# Editing a nanobody against an ABC transporter ATP-binding protein

The target is the ATP-binding protein of an ABC transporter from Eubacteriales.

Target sequence: MIELEKIEKIYNAGKATETHALKDINLRIEEGDMVAITGPSGSGKSTLLHIIAGIDSPSSGEYRFCGKLVSDMSDKERCRIRNQKIGMIMQDFGLLGNDTVLRNVCLPEVIGGRYNRKFENKAKEILSAVGLSGLEQKKTNQLSGGQRQRVAIARALAMDAKIIIADEPTGALDSENTDSLMDLLLELNRQGITIIIVSHDPKVAMRCPIRYRIEDGRIE

Starting nanobody, numbered sequentially along the chain: QVQLVESGGGSVQAGGSLRLSCAASGNTRSIRAMGWFRQGPGKEREGVASIWVIFGNTYYTDSVKGRFTISQDNAKNTIYLQMNSLKPEDTAMYFCAGSLSLGEDSFDPDEYDYWGRGTQVTVSS

Folding the sequences together gives this model.
């Protein structure tokens, strides 16, 4: 599913502020894997996630997504990976706080001009499945942190995301809500969703069967 | 590649019951939804029942509600169709289908990526 070979990431190349964020990264993530990426602040965890998510490009090396070299893809193909095939779950939720739960879940289709009643019904069924039944018309700024993360997960599932990438998804949650969210992610993984979590919390990382540690831009 | 293999078809008298099975093999973790379609003599293929594998949501066409039950055994990558109170109108070739997406219309054949070869169900009056 995801193959990284000799990936390098350099910011401000050739300048005094040059930073070598990722160094010789080799990584394989298969369909259905549950993976934790750990390491100290500034180690390159988020840089690695952003490359995998298609938000940023490597400086060198090869990234293959489902067998196809990402550097050979058109801008349209990379946009599809970033916006449809990969669901991003972030510590700050990435939601429009003044919009309803349902509006946030449907937003990618509304922007794409393909929103319809069938998609709205699909979104409602998914919201029920992630434990948000009855909250469709609530504004997301009225939800708990754990409920907001479930909205972000529902949005990813509504777009048929193959991979959920979570960047510190429990960082703003208490212990009870952390356990609840991790239970949902593990259940989604058991059902076939590929999950990649960046976390500094050892308890979160230990729930993932596959764990990588990054330090100073290198996988250890 | 996913391969779907149906079994459990046969002949039964009206009012009887049959249980169809569909075993999936290959890259089955990519499957998000599965369903049953049927095609009677001289008719177009129509949806019967479907299940969202990832969440267990089930859907039925109106003509089979209350008589048919779709279920799954994820450990065996298998779905079932329990068909009770069978009618002659249920006579058809029954096909198992699988989708890489949850879909917006569970009974649109175009939303399904993989198909079995079918199993015949014949209901005599």
């Amino acid at each position: 599913m995801i193959e990284l070979e000799k990936i390098e990431k350099i910011y401000n190349a050739g300048k005094a502020t040059e930073t070598h964020a990722l160094k010789d990264i080799n990584l394989r993530i298969e369909e259905g894997d549950m993976v934790a990426i750990t390491g100290p602040s500034g180690s390159g965890k988020s840089t690695l996630l952003h490359i995998i998510a298609g938000i940023d490009s490597p400086s060198s090396g090869e990234y293959r997504f489902c067998g196809k070299l990402v550097s050979d893809m058109s801008d349209k193909e990379r946009c599809r990976i970033r916006n449809q095939k990969i669901g991003m779950i972030m510590q700050d939720f990435g939601l429009l706080g003044n919009d309803t739960v349902l509006r946030n879940v449907c937003l990618p289709e509304v922007i794409g001009g393909r929103y319809n009643r069938k998609f709205e019904n699909k979104a409602k069924e998914i919201l029920s499945a992630v434990g948000l039944s009855g909250l469709e018309q609530k504004k997301t700024n009225q939800l708990s942190g754990g409920q907001r993360q479930r909205v972000a997960i529902a949005r990813a599932l509504a777009m048929d995301a193959k991979i959920i990438i979570a960047d510190e998804p429990t960082g703003a949650l208490d212990s009870e809500n952390t356990d609840s969210l991790m239970d949902l992610l593990l259940e989604l993984n058991r059902q076939g969703i590929t999950i990649i979590i960046v976390s500094h919390d050892p308890k979160v990382a230990m729930r993932c069967p596959i764990r990588y540690r990054i330090e100073d831009g290198r996988i250890e | 590649q996913v391969q779907l293999v149906e079994s459990g078809g046969g002949s039964v008298q009206a009012g009887g019951s049959l249980r169809l099975s569909c075993a999936a093999s290959g890259n089955t973790r990519s499957i998000r939804a599965m369903g049953w379609f049927r095609q009677g003599p001289g008719k177009e293929r129509e949806g019967v029942a479907s299940i969202w594998v990832i969440f267990g949501n089930t859907y039925y066409t109106d003509s089979v509600k209350g008589r048919f039950t779709i279920s799954q055994d994820n450990a065996k990558n298998t779905i079932y169709l329990q068909m009770n109170s069978l009618k002659p109108e249920d006579t058809a070739m029954y096909f198992c289908a699988g989708s890489l997406s949850l879909g917006e219309d569970s009974f649109d054949p175009d939303e399904y990526d993989y198909w079995g070869r079918g199993t015949q169900v014949t209901v005599s009056s």

All structures and binding changes here come from computation on predicted interfaces, and none is measured.

## Around CDR1

The first variant changes the binder's R to S at position 29 in CDR1 and D to Y at position 105 in CDR3. The starting design has no reliable placement on the target, so neither old residue has assignable contacts. The variant ranks lower. Its placement is also uncertain, which leaves the drop unexplained.

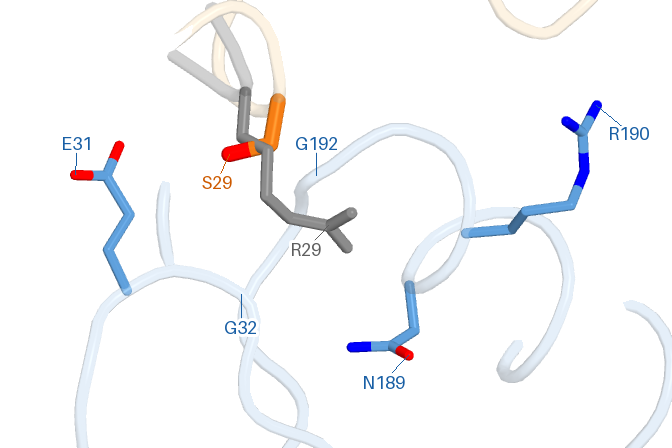
R to S at position 29 near target E31, N189 and R190, with the old side chain gray, the new one orange and target residues blue. Dashes in these pictures mark polar contacts in a single prediction; the text goes by what most predictions agree on, which may be fewer bonds.

The next edit, again on the starting design, is R to Q at position 32, whose contacts are likewise unknown. Computed binding goes down. Losing a positive charge may matter, but there is no dependable complex to check that against.

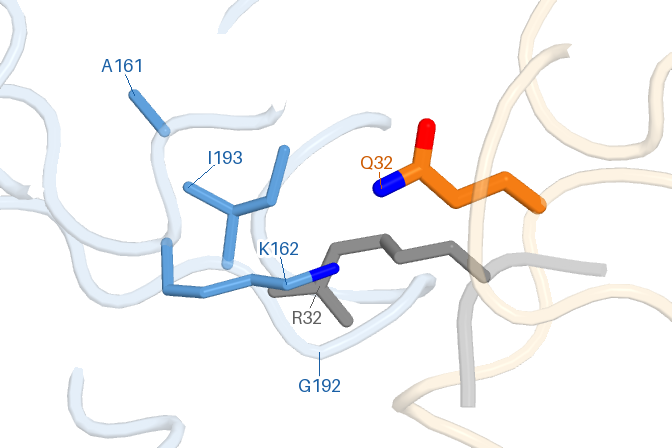
R to Q at position 32, with target A161, K162, G192 and I193.

S to L at position 30 replaces a small polar residue, also without known partners. This gives a poorer predicted binder, with no trustworthy contacts to say why. The starting design remains the running best.

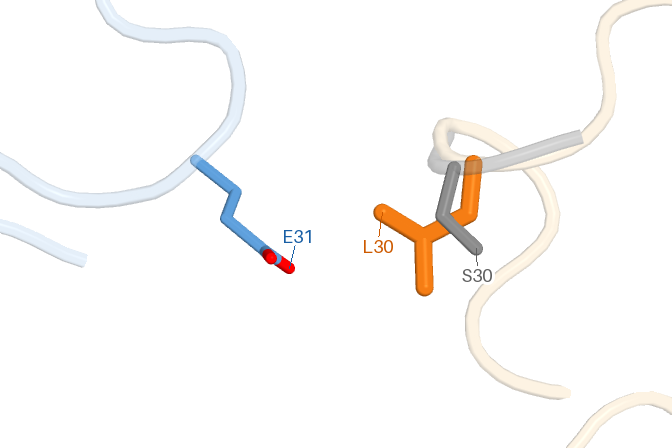
S to L at position 30, with target E31.

## CDR3 and its neighboring loops

Two CDR3 residues with no assignable contacts change together: G to P at position 103 and E to T at position 104. Computed binding goes up sharply, and the pair becomes part of the running best. The nanobody now has a defined placement, with its T104 against target K118 and F119 and its P103 grazing target K122. Proline may stiffen the loop while threonine offers a compact packing surface, but neither edit can be credited alone.

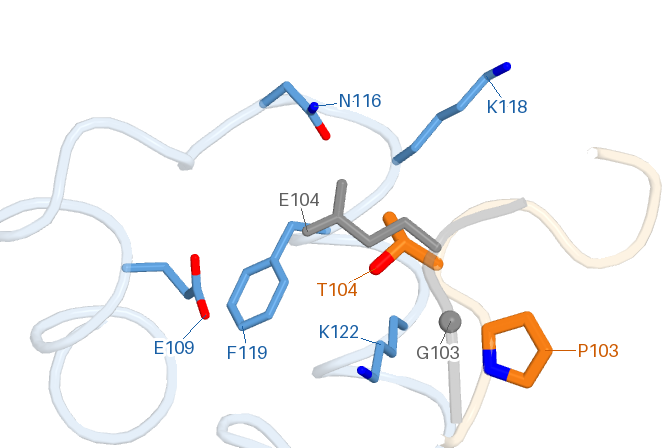
G to P at position 103 and E to T at position 104, with target K118, F119 and K122.

The next variant combines R to Y at position 29, V to T at position 53, S to H at position 101 and T to W at position 104. Binder R29 hydrogen-bonds to the backbone of target N189 and R190. Binder V53 brushes target Q191, S101 rests on target D160, and T104 meets target K118 and F119. The calculation strongly disfavors this set. The new W104 touches more of the target, and T53 and H101 keep the old partners, but Y29 packs on target E31, G32 and G192 without the hydrogen bonds. Their loss is one plausible cause, and broader contact evidently does not guarantee a gain.

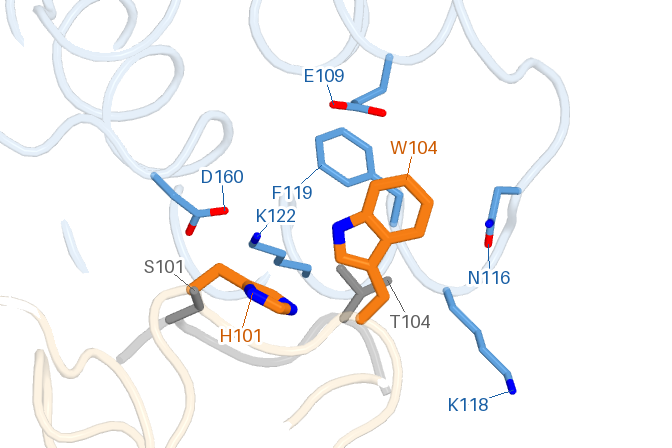
T to W at position 104 and S to H at position 101, with target E109, N116, K118, F119, K122 and D160.

Another variant makes R to L at position 32, F to W at position 55, L to R at position 102 and P to E at position 103. Binder R32 hydrogen-bonds to the target's A161 backbone, and F55 sits against target A129, L157 and L188. Binder L102 packs on target I126 while its backbone bonds to target K122 and D160, and P103 grazes that lysine. The result ranks far lower and loses its defined placement. A charge beside target I126 or crowding at the F55 site could each contribute.

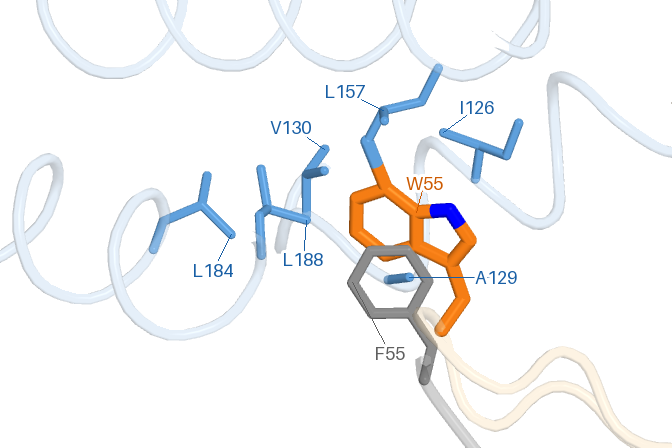
F to W at position 55, with target A129, L157 and L188.

S to R at position 101 alone replaces the serine lying against target D160. The edit is predicted to be helpful and joins the running best. Binder R101 still packs on that aspartate, while binder R32 loses its bond to target A161. A positive side chain beside a negative one is the likely benefit.

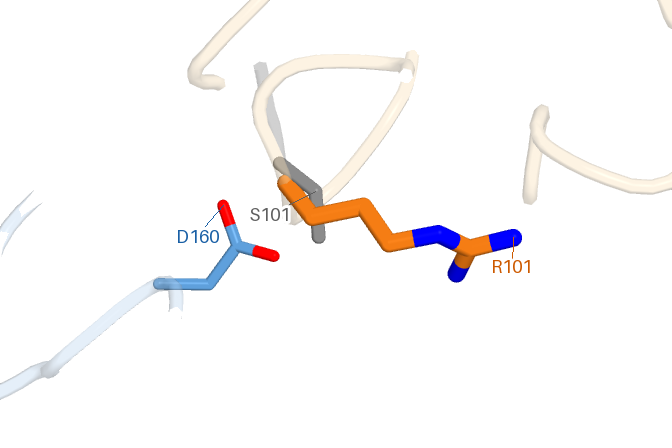
S to R at position 101, with target D160.

Next come T to V at position 28, L to T at position 100, L to I at position 102 and S to N at position 106. Of the old residues, only L102 steadily contacts the target, at K122, I126 and D160. This variant ranks higher, and all four edits carry forward. Binder I102 keeps those contacts and adds packing on target K122, while the other three still lack steady partners. Isoleucine's branching may fit better, though the others could act through loop shape.

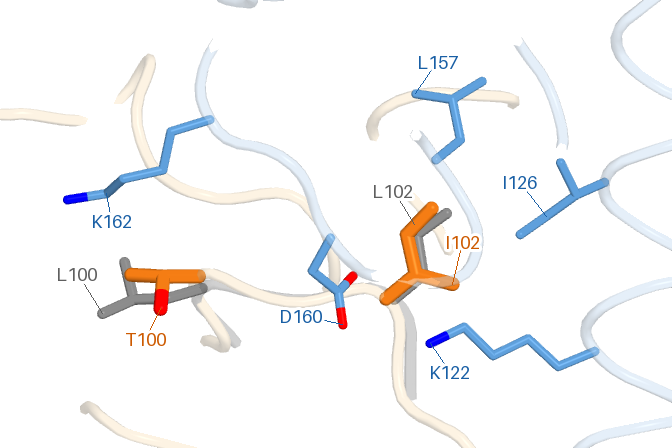
L to I at position 102 and L to T at position 100, with target K122, I126 and D160.

The following variant makes R to N at position 101, I to D at position 102, P to W at position 103 and T to E at position 104. In the running best, R101 now forms a salt bridge with target D160, and the other three span target K118, F119, K122, I126 and D160. Computed binding goes down steeply, and no reliable complex remains. Removing the salt bridge and putting an acid near target I126 and D160 are both plausible costs.

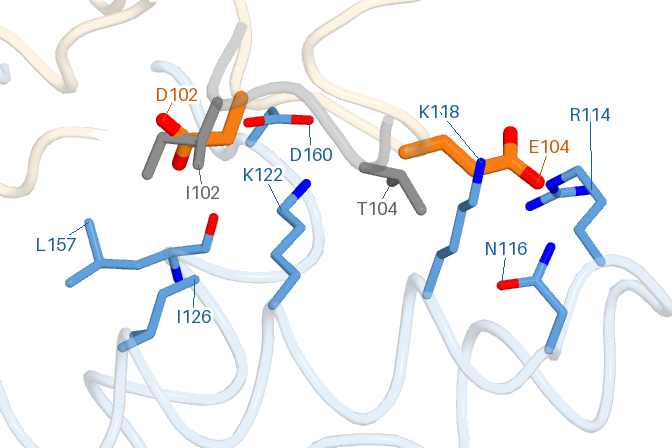
I to D at position 102 and T to E at position 104, laid onto the earlier design's pose, with target K118, K122, I126 and D160.

## CDR2 and CDR3 along the target helices

Here the edits are F to L at position 55, Y to G at position 59, R to I at position 101 and D to Q at position 105. Binder F55 covers target A129, L157 and L188, and Y59 skims target E125. Binder R101 and D105 form salt bridges with target D160 and K118, respectively. This is a much poorer predicted binder. The smaller L55 reaches only target A129, and both salt bridges vanish. Binder Q105 gains a hydrogen bond to target E125, but N57 loses its own, and T104 leaves target F119. Reduced hydrophobic coverage and lost charge pairing probably add up.

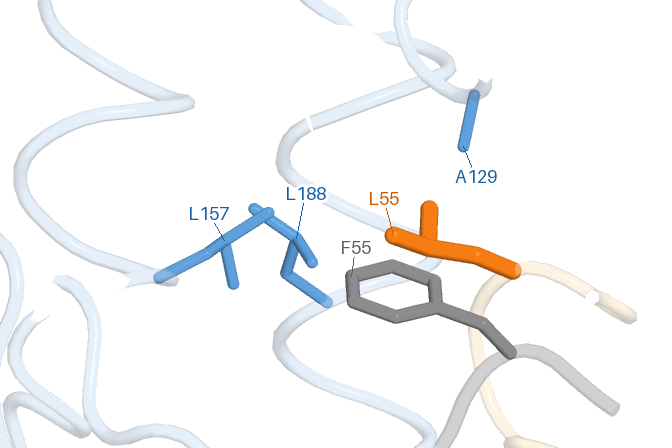
F to L at position 55, with target A129, L157 and L188.

Y to N at position 59 and P to E at position 103 replace residues that only lightly touch target E125 and K122, respectively. Together they are predicted to be very harmful, and the nanobody can no longer be placed with confidence. Such slight contacts do not explain the drop. The proline may matter through loop shape, though this pair does not isolate it.

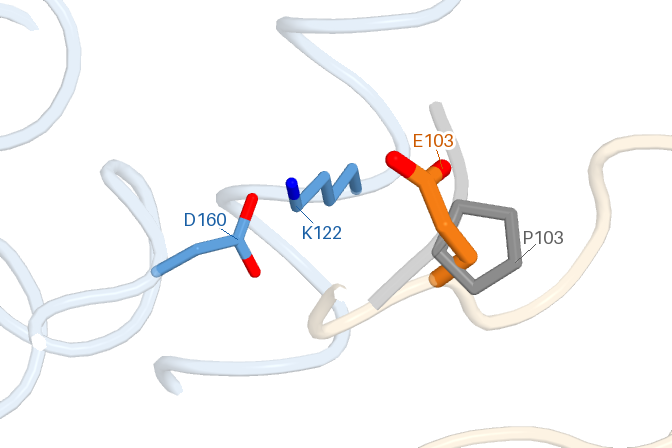
P to E at position 103, laid onto the earlier design's pose, with target K122 and D160.

Another set is W to H at position 52, I to K at position 102, P to Y at position 103 and T to V at position 104. Binder W52 lies across target K122, E125 and I126, while the three CDR3 residues cover target K118, F119, K122, I126 and D160. The variant ranks far lower and has no dependable placement. A smaller ring and a new lysine beside target K122 may disrupt the packing around target I126.

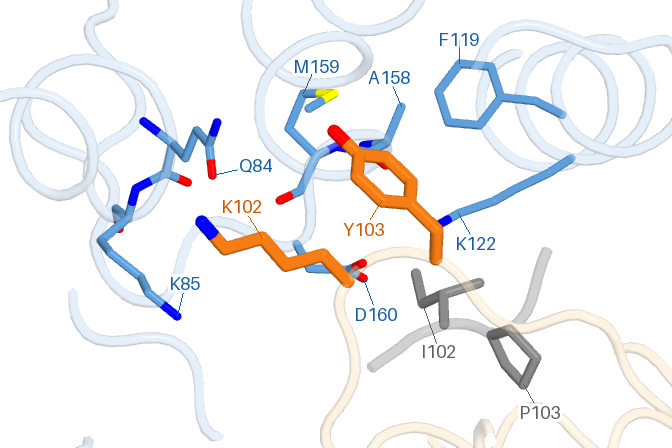
I to K at position 102 and P to Y at position 103, laid onto the earlier design's pose, with target F119, K122 and D160.

I to F at position 102 alone replaces the side chain nestled against target K122 and I126. It is heavily disfavored by the calculation. The backbone hydrogen bonds survive, but the ring packs on target L157 instead, and binder D105 stops packing on target K118. The site seems to need a particular size and shape as well as hydrophobicity.

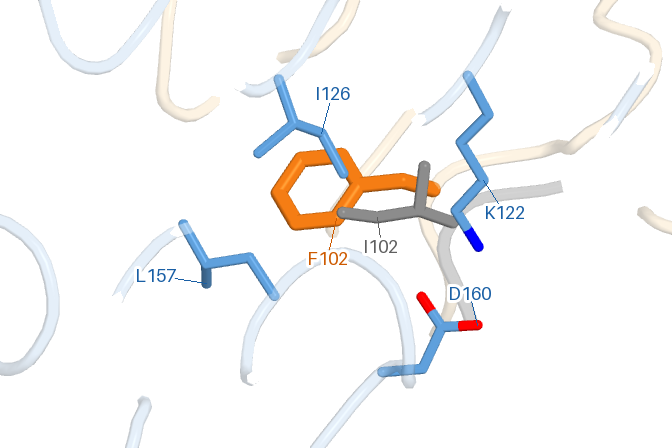
I to F at position 102, with target K122, I126, L157 and D160.

## The target's N189 to I193 segment

This variant makes R to E at position 29, S to T at position 30, I to V at position 54 and D to Q at position 105. Binder R29 bonds to the target's N189 backbone and packs on its G192, while S30 has no steady partner. Binder I54 rests on target Q191 and I193, and D105 pairs with target K118. Computed binding goes far down, leaving no reliable complex. Glutamate cannot donate arginine's hydrogen bond and glutamine cannot form a salt bridge, so both edits may contribute.

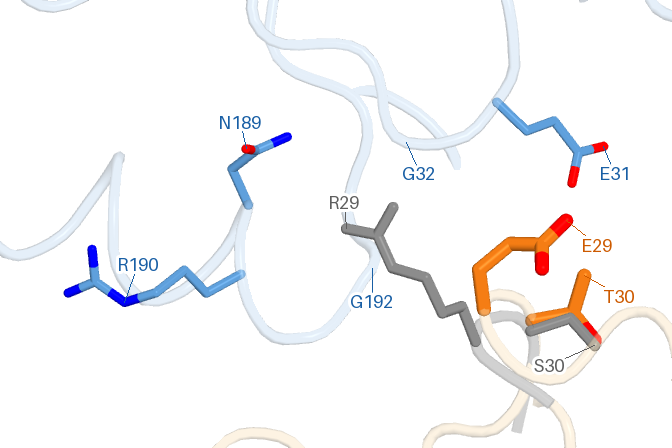
R to E at position 29 and S to T at position 30, with target E31, N189, R190 and G192.

## The whole interface

The best design overall carries V28, T100, R101, I102, P103, T104 and N106. It ranks far higher than the start, and its predicted interface is moderately confident.

Final sequence: QVQLVESGGGSVQAGGSLRLSCAASGNVRSIRAMGWFRQGPGKEREGVASIWVIFGNTYYTDSVKGRFTISQDNAKNTIYLQMNSLKPEDTAMYFCAGSTRIPTDNFDPDEYDYWGRGTQVTVSS

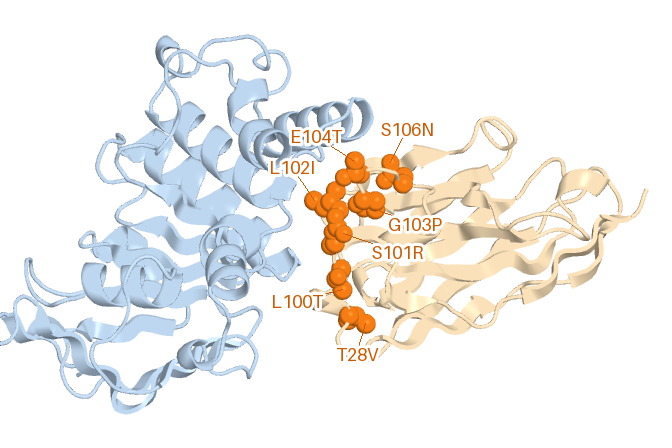
The final complex, with the target pale blue, the binder pale orange and side chains that differ from the start as orange spheres.

The predictions favor large hydrophobic side chains in CDR2: binder W52 against target K122, E125 and I126, I54 against target Q191 and I193, and F55 across target A129, L157 and L188. In CDR3 they favor a branched aliphatic residue at position 102, followed by the proline and threonine pair. Polar contacts complete the interface, with binder R101 pairing with target D160, D105 with target K118, N57 with target E125, and R29 with the target's N189 backbone. Binder R32, which packs on target I193, also appears worth keeping.

The calculation disfavors phenylalanine at position 102 and, in the starting design, glutamine at 32 or leucine at 30. It also disfavors variants that put a charge at 102, replace P103, resize the CDR2 aromatics, or remove R29 or the salt bridges, though those lessons come from combined edits and are less certain individually.